The target was an HD-GYP domain-containing protein from Paenibacillaceae.

Target sequence: MKDEWYLELLLQLLKKDATTYEHSLRVGKLCEIMAGHLNLDEKEAKHLIHGGYLHDIGKIHIPEDILKKDSTLTKEEWKMMQTHALLGSEMMCKYVSIDQEILEVIQFHHERWNGKGYPCGLSQNEIPKLARICGILDSFDSMVSIRPYCQSKTFAEAKEELVLCSGTQFDKEYVDIFIRWSASFEEVYLPQKIHK

Starting nanobody (VHH), numbered sequentially along the chain: EVQLVESGGGLVQPGGSLRLSCVGSGRGSDFSIMGWYRQAPGQEPEFLARISILGETEYADSVKGRFTISRDLAKSTVYLQMDYLKPEDTAVYYCNAGYFLLKKEAWGQGTQVTVSS

Predicted structure:
């Protein structure tokens, strides 16, 4: 990634919570892979990839004791955590010429196909396409990533979960594409080999 | 379904103060912007104040210096502190909320504020 206009924001996210920063980088990479499999044109691919890198940027404004909590959030803490979607889109809209499609990924990546998501409770095709795609990739990363306080899922378990939630949480069309090309997404999590 | 419920209205003498509250509830109650309007009988609705999720505020000239808007994100609540109330402030006060990137908004049912001796 070689884009200066949001590098400082990502660095602020890193300073706030390294786990969220690393998650955001992986989701951006997953979005890049998906854009290739979908044969998105250059503009739409850029919207998905940048939306993926920035989807959690609103967490800069979430109090650290909530963001880094290692136990179940209270109802009020959860309500505060949910605001990262709107905080992210609203803080990013102040940057000159940011495309609305990027803001849509940030704001709506937690909407659910069945309308039980947030912030707006959008359902089905009311949810922007790129946000529906990002939501799948975001969930996959959350399931398979190593966390100190959570049991991570294997790739097989995570794929099974995506299929089980197809048509409820997720858009079946994009789950099917993810599953078809799952080996390419799983490569994001393989150790990098060092050459002599 | 999202709902907005106002409270804190009532009768107050000129020069007095009231604090209005508006609580959002239900699915979709994460609003990007919340605010207050008022309408006296036979009058057009008047914008009073709004506050963004980032805490940025805007006030109508008619209430600057007398009214203060604030919000509590964890409780999905917006407040309007009204000081130095005048008979001209008598109206039904409405809470309003909307979503960034959507042309959807929600309105409360309104709360009556009456300023008279």
């Amino acid at each position: 990634m070689k884009d200066e206009w949001y590098l400082e924001l990502l660095l602020q996210l890193l300073k706030k919570d390294a786990t969220t920063y690393e998650h955001s980088l992986r989701v951006g990479k997953l979005c890049e892979i998906m854009a290739g499999h979908l044969n998105l044109d250059e503009k739409e691919a850029k919207h998905l990839i940048h939306g993926g890198y920035l989807h959690d940027i609103g967490k800069i404004h979430i109090p650290e004791d909530i963001l880094k909590k290692d136990s179940t959030l209270t109802k009020e803490e959860w309500k505060m955590m949910q605001t990262h979607a709107l905080l992210g889109s609203e803080m990013m809209c102040k940057y000159v010429s940011i495309d609305q499609e990027i803001l849509e990924v940030i704001q709506f990546h937690h909407e659910r196909w069945n309308g039980k998501g947030y912030p707006c409770g959008l359902s089905q095709n009311e949810i922007p396409k790129l946000a529906r795609i990002c939501g799948i990739l975001d969930s996959f990363d959350s399931m398979v990533s190593i966390r100190p306080y959570c049991q991570s899922k294997t790739f097989a378990e995570a794929k099974e979960e995506l299929v089980l939630c197809s048509g409820t949480q997720f858009d079946k069309e994009y789950v099917d594409i993810f599953i078809r090309w799952s080996a390419s997404f799983e490569e994001v999590y393989l150790p990098q080999k060092i050459h002599k | 379904e999202v709902q907005l419920v106002e409270s804190g209205g009532g009768l107050v003498q000129p020069g007095g103060s009231l604090r209005l509250s508006c609580v959002g509830s239900g699915r979709g109650s994460d609003f990007s912007i919340m605010g207050w309007y008022r309408q006296a009988p036979g009058q057009e609705p008047e914008f009073l104040a709004r506050i963004s999720i980032l805490g940025e505020t805007e006030y109508a000239d008619s209430v600057k210096g007398r009214f203060t808007i604030s919000r509590d994100l964890a409780k999905s609540t917006v407040y309007l502190q009204m000081d130095y109330l005048k008979p001209e402030d008598t109206a039904v006060y409405y809470c309003n909320a909307g979503y960034f990137l959507l042309k959807k908004e929600a309105w409360g049912q309104g709360t009556q504020v009456t300023v008279s001796s």

All structures and binding effects described here were model predictions, and experiments might show otherwise.

Applied to the starting binder, arginine in place of Leu102 in CDR3 was predicted to be neutral for binding. The leucine had rested against target Phe108 and Cys120. Arginine kept only the first of these contacts, but added a salt bridge to target Glu104 and a hydrogen bond to the backbone of Glu126, while binder Ser52 lost its hydrogen bond to target Glu90. Gains and losses may have cancelled, and the starting design remained the current lead.

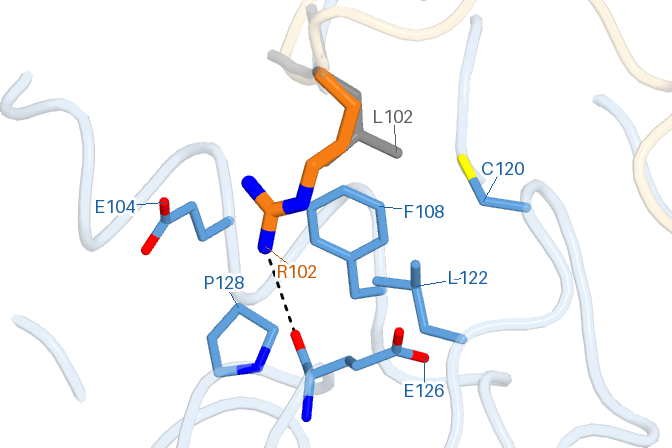
Arginine in place of binder Leu102 near target Glu104, Phe108, Cys120 and Glu126, with the old side chain gray, the new one orange and target residues blue. Here and below, any dashes link polar atoms that lie close in one sampled model; only those that persist from model to model count as bonds in the text.

Lysine in place of Leu102 seemed to leave predicted affinity where it was. It exchanged target Phe108 and Cys120 for Leu122. In CDR2, the bond from Ser52 to target Glu90 disappeared again, but so did an unfavorable approach of binder Glu56 to the same glutamate. Position 102 appeared tolerant of long, positively charged side chains, and leucine was retained.

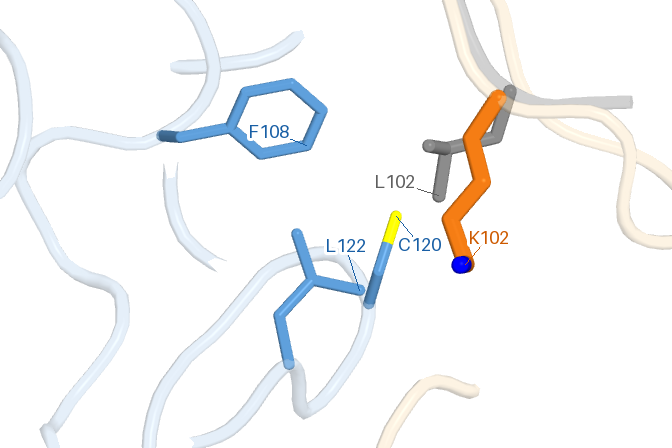
Lysine in place of binder Leu102, with target Phe108, Cys120 and Leu122.

The complex with aspartate in place of Ser32, tyrosine in place of Phe100 and valine in place of Leu101 was predicted to be far looser than with the current lead. In CDR1, Ser32 had only grazed the target; aspartate hydrogen-bonded to target Gln107 but put a negative charge beside Glu90. Tyr100 lay against Glu90, abandoning the phenylalanine's contacts with target Ser89, Cys93, Leu103 and Gln107. Val101 kept the leucine's partners and added a backbone hydrogen bond to target Gln100. Charge repulsion and lost packing were both plausible causes, but could not be separated. None of the three was kept.

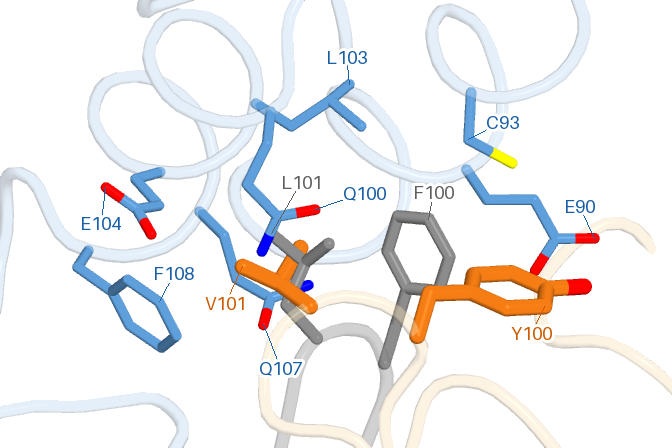
Valine in place of binder Leu101 and tyrosine in place of Phe100, with target Glu90, Cys93, Leu103, Gln107 and Phe108.

With phenylalanine in place of Lys104 in CDR3, modelled binding held. Neither side chain touched the target consistently. Elsewhere, binder Arg27, Ser29 and Tyr99 gained hydrogen bonds to the backbone of the target loop bearing Pro119 and Gly121, while Ser29 and Asp30 lost their polar links to target Lys79. These shifts apparently balanced, and the lysine stayed.

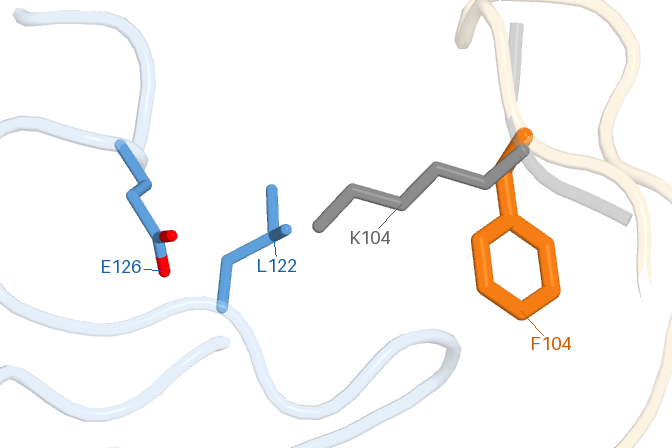
Phenylalanine in place of binder Lys104, with target Leu122 and Glu126.

The design with leucine in place of Asp30 and lysine in place of Ser52 looked like an improvement in the predictions. Asp30 had formed a salt bridge with target Lys79 and touched Pro119, whereas leucine nestled among Lys79, Gln82, Tyr118 and Pro119. Lys52 lay against target Glu90 without the serine's hydrogen bond, and binder Glu56 lost its salt bridge to target Lys94. Broader nonpolar packing at position 30, or a positive charge near Glu90, may have outweighed the lost polar bonds. Both replacements were carried forward as the current lead.

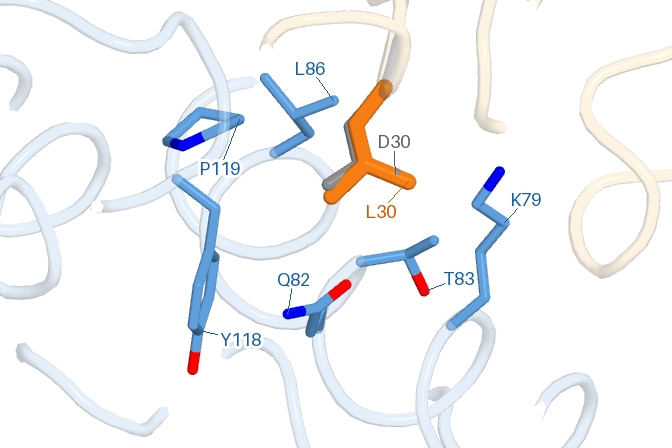
Leucine in place of binder Asp30, with target Lys79, Gln82, Tyr118 and Pro119.

For histidine in place of Ile53 in CDR2, computed affinity fell sharply relative to the current lead. Isoleucine had sat against a target helix at Thr83, Leu86, Leu87 and Glu90. The histidine design could not be placed reliably on the target, so its contacts were unknown. A polar, rigid ring presumably suited this leucine-rich patch poorly, and it was discarded.

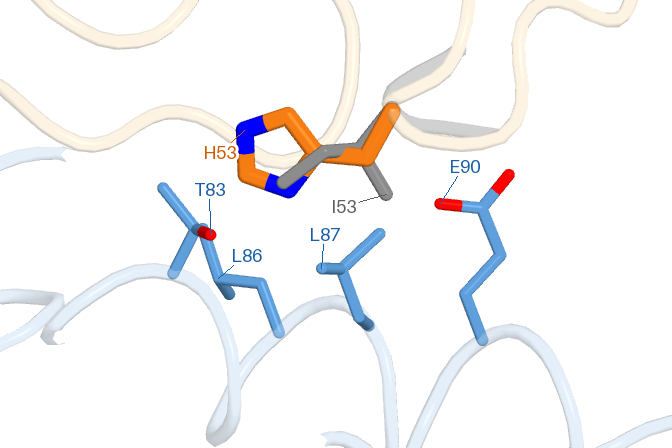
Histidine in place of binder Ile53, with target Thr83, Leu86, Leu87 and Glu90.

Valine in place of Ile53 was predicted to benefit binding. One carbon smaller, it gave up target Thr83 but kept Leu86, Leu87 and Glu90. The backbones of binder Val53 and Leu54 both gained hydrogen bonds to Glu90, and CDR3 added contacts with target Gln100 and Gln107. The smaller nonpolar side chain may have let CDR2 settle closer to the helix. This design became the current lead.

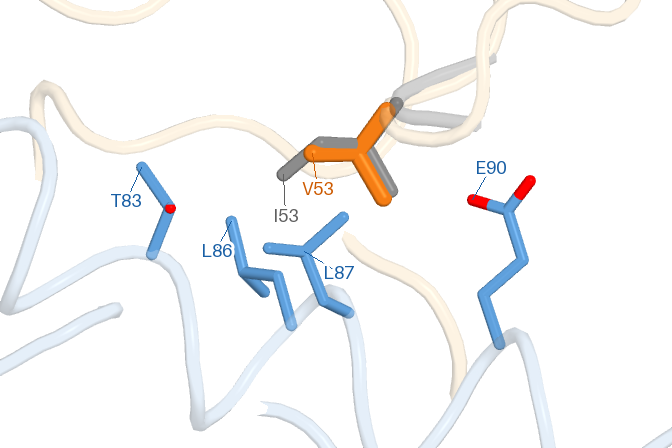
Valine in place of binder Ile53, with target Thr83, Leu86, Leu87 and Glu90.

Lysine in place of Gly55, alanine in place of Thr57 and asparagine in place of Phe100 together appeared to raise predicted affinity. The two CDR2 positions made no lasting target contact before or after. Asn100 hydrogen-bonded to target Gln107, a natural pairing of amides, but lost the ring's packing on Ser89, Cys93 and Leu103. Binder Tyr99 gained packing and a hydrogen bond at target Pro119, Leu102 reached target Leu122, and binder Glu56 no longer crowded target Glu90. The gain may have come from these adjustments, although no single replacement could be credited. All three entered the current lead.

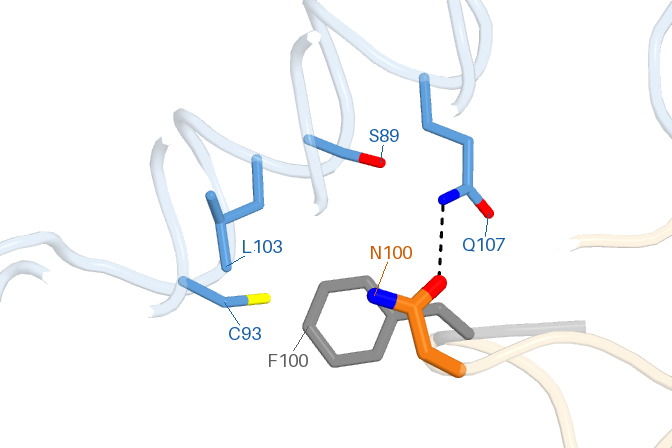
Asparagine in place of binder Phe100, with target Ser89, Cys93, Leu103 and Gln107.

The complex with valine in place of Leu30 was predicted to be about as tight as with the current lead. By this stage the leucine touched target Gln82, Thr83, Leu86 and Pro119, and valine reached the same residues. A hydrogen bond to target Lys79 passed from binder Ser76 to Ser29. Either aliphatic side chain seemed adequate, and leucine was kept.

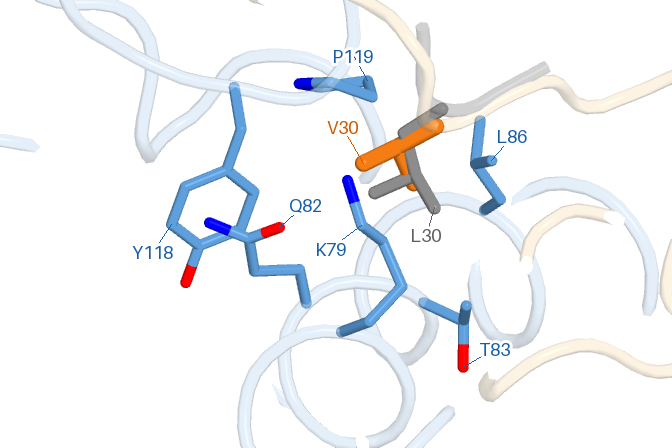
Valine in place of binder Leu30, with target Gln82, Thr83, Leu86 and Pro119.

With tyrosine in place of Leu30 and arginine in place of Leu102, modelled binding worsened. Tyr30 hydrogen-bonded to target Gln82 and reached Lys79 and Tyr118, but left Thr83 and Leu86. Arg102 again paired with target Glu104, at the expense of Cys120 and Leu122. Arginine alone had been neutral, which cast suspicion on the bulky tyrosine, but that comparison involved an earlier binder whose Leu102 had not yet reached Leu122. Neither replacement was adopted.

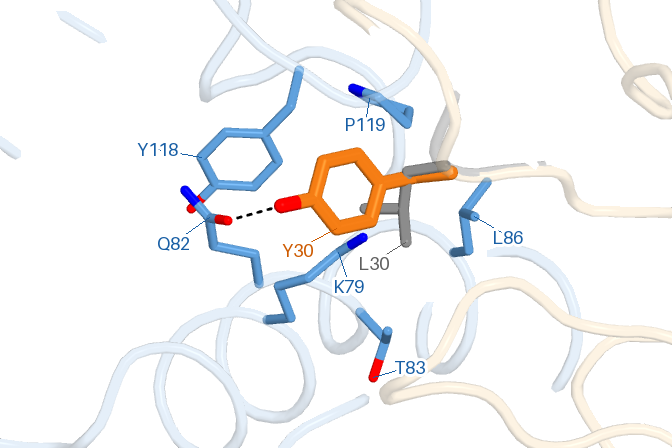
Tyrosine in place of binder Leu30, with target Lys79, Gln82, Thr83, Leu86 and Tyr118.

Tryptophan in place of Tyr99 in CDR3 made little apparent difference in the predictions. The larger ring stayed on target Cys120 but lost the tyrosine's packing and hydrogen bond at Pro119. Binder Lys104 also lost a hydrogen bond to the Cys120 backbone, while Leu30 regained target Lys79. The contacts did not explain why these losses were tolerated. Tyrosine remained.

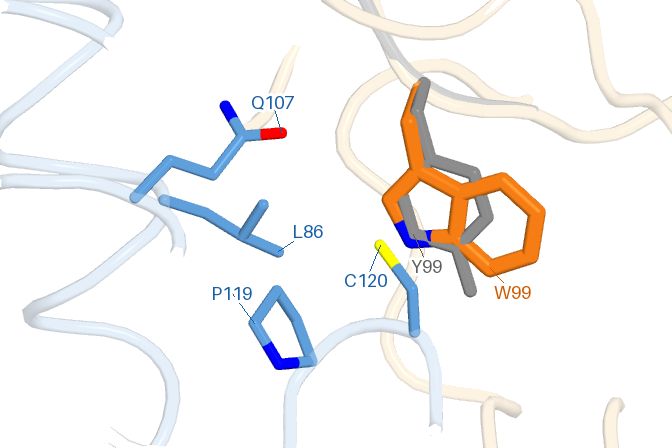
Tryptophan in place of binder Tyr99, with target Pro119 and Cys120.

For arginine in place of Ser32, computed affinity dropped far below that of the current lead. Where serine had merely brushed target Leu86 and Glu90, arginine formed a salt bridge with Glu90 and a hydrogen bond to the backbone of Ser89. However, binder Leu30 shifted from target Thr83 and Leu86 toward Lys79 and Tyr118, and Val53 lost its backbone bond to Glu90. The long side chain probably displaced its neighbors from the helix despite its complementary charge, and it was not kept.

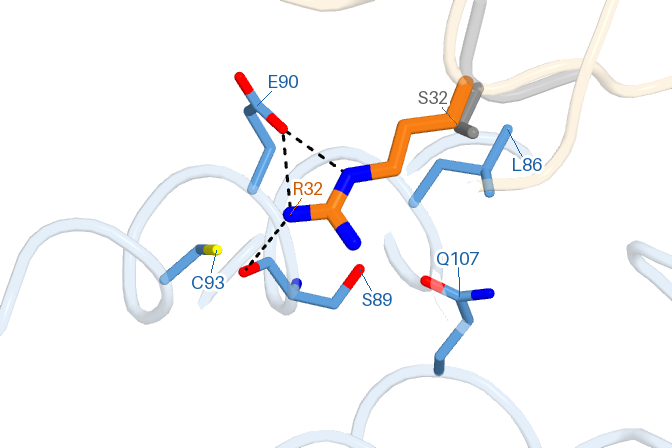
Arginine in place of binder Ser32, with target Leu86, Ser89 and Glu90.

Glutamate in place of Ser29 together with tyrosine in place of Leu54 was predicted to be strongly detrimental to binding. Glu29 turned a glancing contact with target Lys79 into a salt bridge. Tyr54 kept the leucine's contacts with target His61, Glu90 and Met91 and added a hydrogen bond to His61, but lost Leu87. In the binder framework, Leu73 left target Met80 and Ser76 lost its bond to Lys79. Either replacement could have disturbed the fit, and both were dropped.

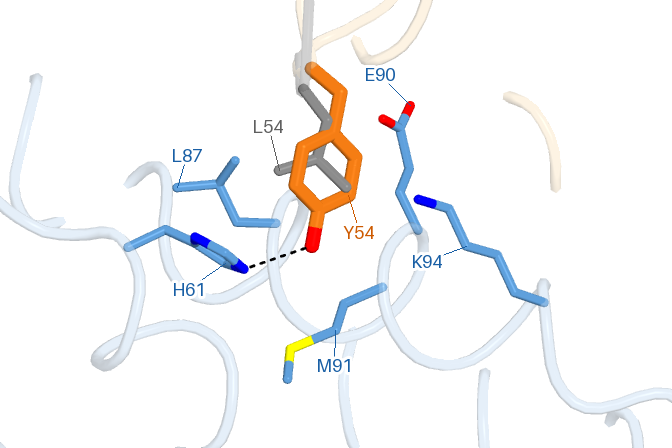
Tyrosine in place of binder Leu54, with target His61, Leu87, Glu90 and Met91.

Isoleucine in place of Leu30, phenylalanine in place of Ser32 and phenylalanine in place of Tyr99 seemed to lower predicted affinity. Ile30 kept the leucine's partners and added target Tyr118. Phe32 pressed against target Leu86 and Glu90, while Phe99, lacking a hydroxyl, kept its packing but lost the hydrogen bond to target Pro119. Binder Glu56 again approached Glu90. Since valine at 30 and tryptophan at 99 had been tolerated, bulk at position 32 was the likeliest cause, though it was not isolated here. The current lead was unchanged.

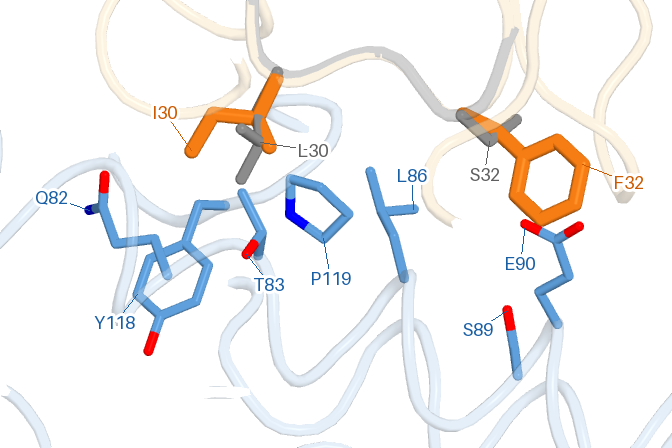
Isoleucine in place of binder Leu30 and phenylalanine in place of Ser32, with target Gln82, Leu86, Glu90, Tyr118 and Pro119.

The complex with histidine in place of Val53 was predicted to be much looser than with the current lead. Histidine kept target Leu86, Leu87 and the backbone bond to Glu90, and traded packing on Glu90 for Thr83. Farther away, binder Leu73 lost target Met80 and Tyr99 lost Pro119. The ring may have shifted the whole binder, consistent with its earlier poor showing here, and valine was retained.

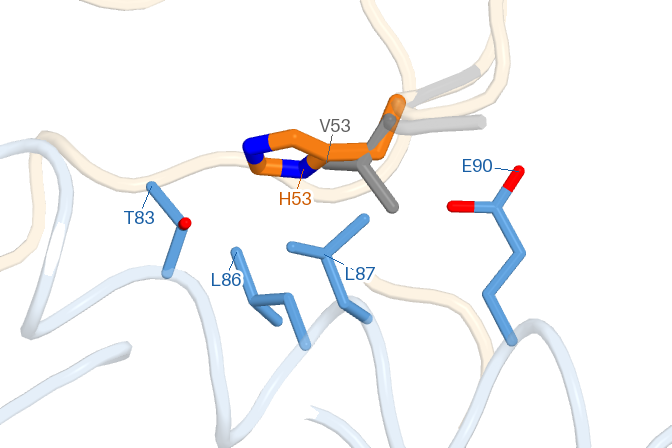
Histidine in place of binder Val53, with target Thr83, Leu86, Leu87 and Glu90.

The best design overall carried Leu30, Lys52, Val53, Lys55, Ala57 and Asn100. It was predicted to bind far better than the starting nanobody, through a confidently modelled interface.

Final sequence: EVQLVESGGGLVQPGGSLRLSCVGSGRGSLFSIMGWYRQAPGQEPEFLARIKVLKEAEYADSVKGRFTISRDLAKSTVYLQMDYLKPEDTAVYYCNAGYNLLKKEAWGQGTQVTVSS

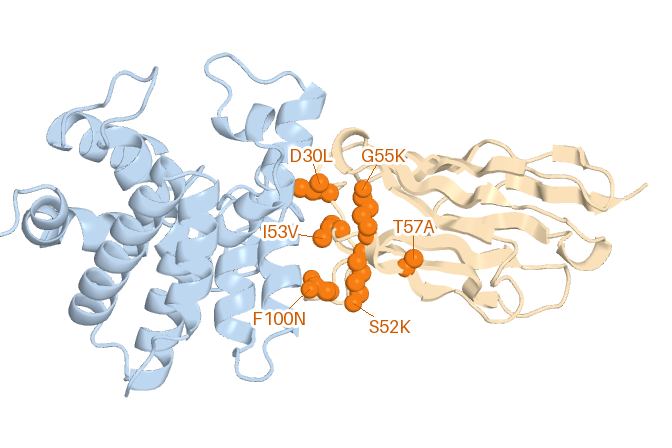
The final complex, with the target pale blue, the binder pale orange and side chains that differ from the start as orange spheres.

Overall, the predictions favored compact aliphatic side chains against the target helix spanning Gln82 to Met91: leucine or valine at binder position 30, valine at 53 and the original leucine at 54. Target Glu90 accepted backbone hydrogen bonds from CDR2, with binder Lys52 alongside. In CDR3, the favored design paired Asn100 with target Gln107, set Leu101 and Leu102 around target Phe108, and placed an aromatic residue at 99 against the loop bearing Pro119 and Cys120. Framework residues 73 to 76 covered target Glu76, Lys79 and Met80.

The predictions disfavored histidine at binder position 53 and every design that enlarged Ser32, and, less certainly, tyrosine at 30 or 54. No design that added a salt bridge improved computed binding, which suggested that preserving close nonpolar packing mattered more to this target than pairing charges.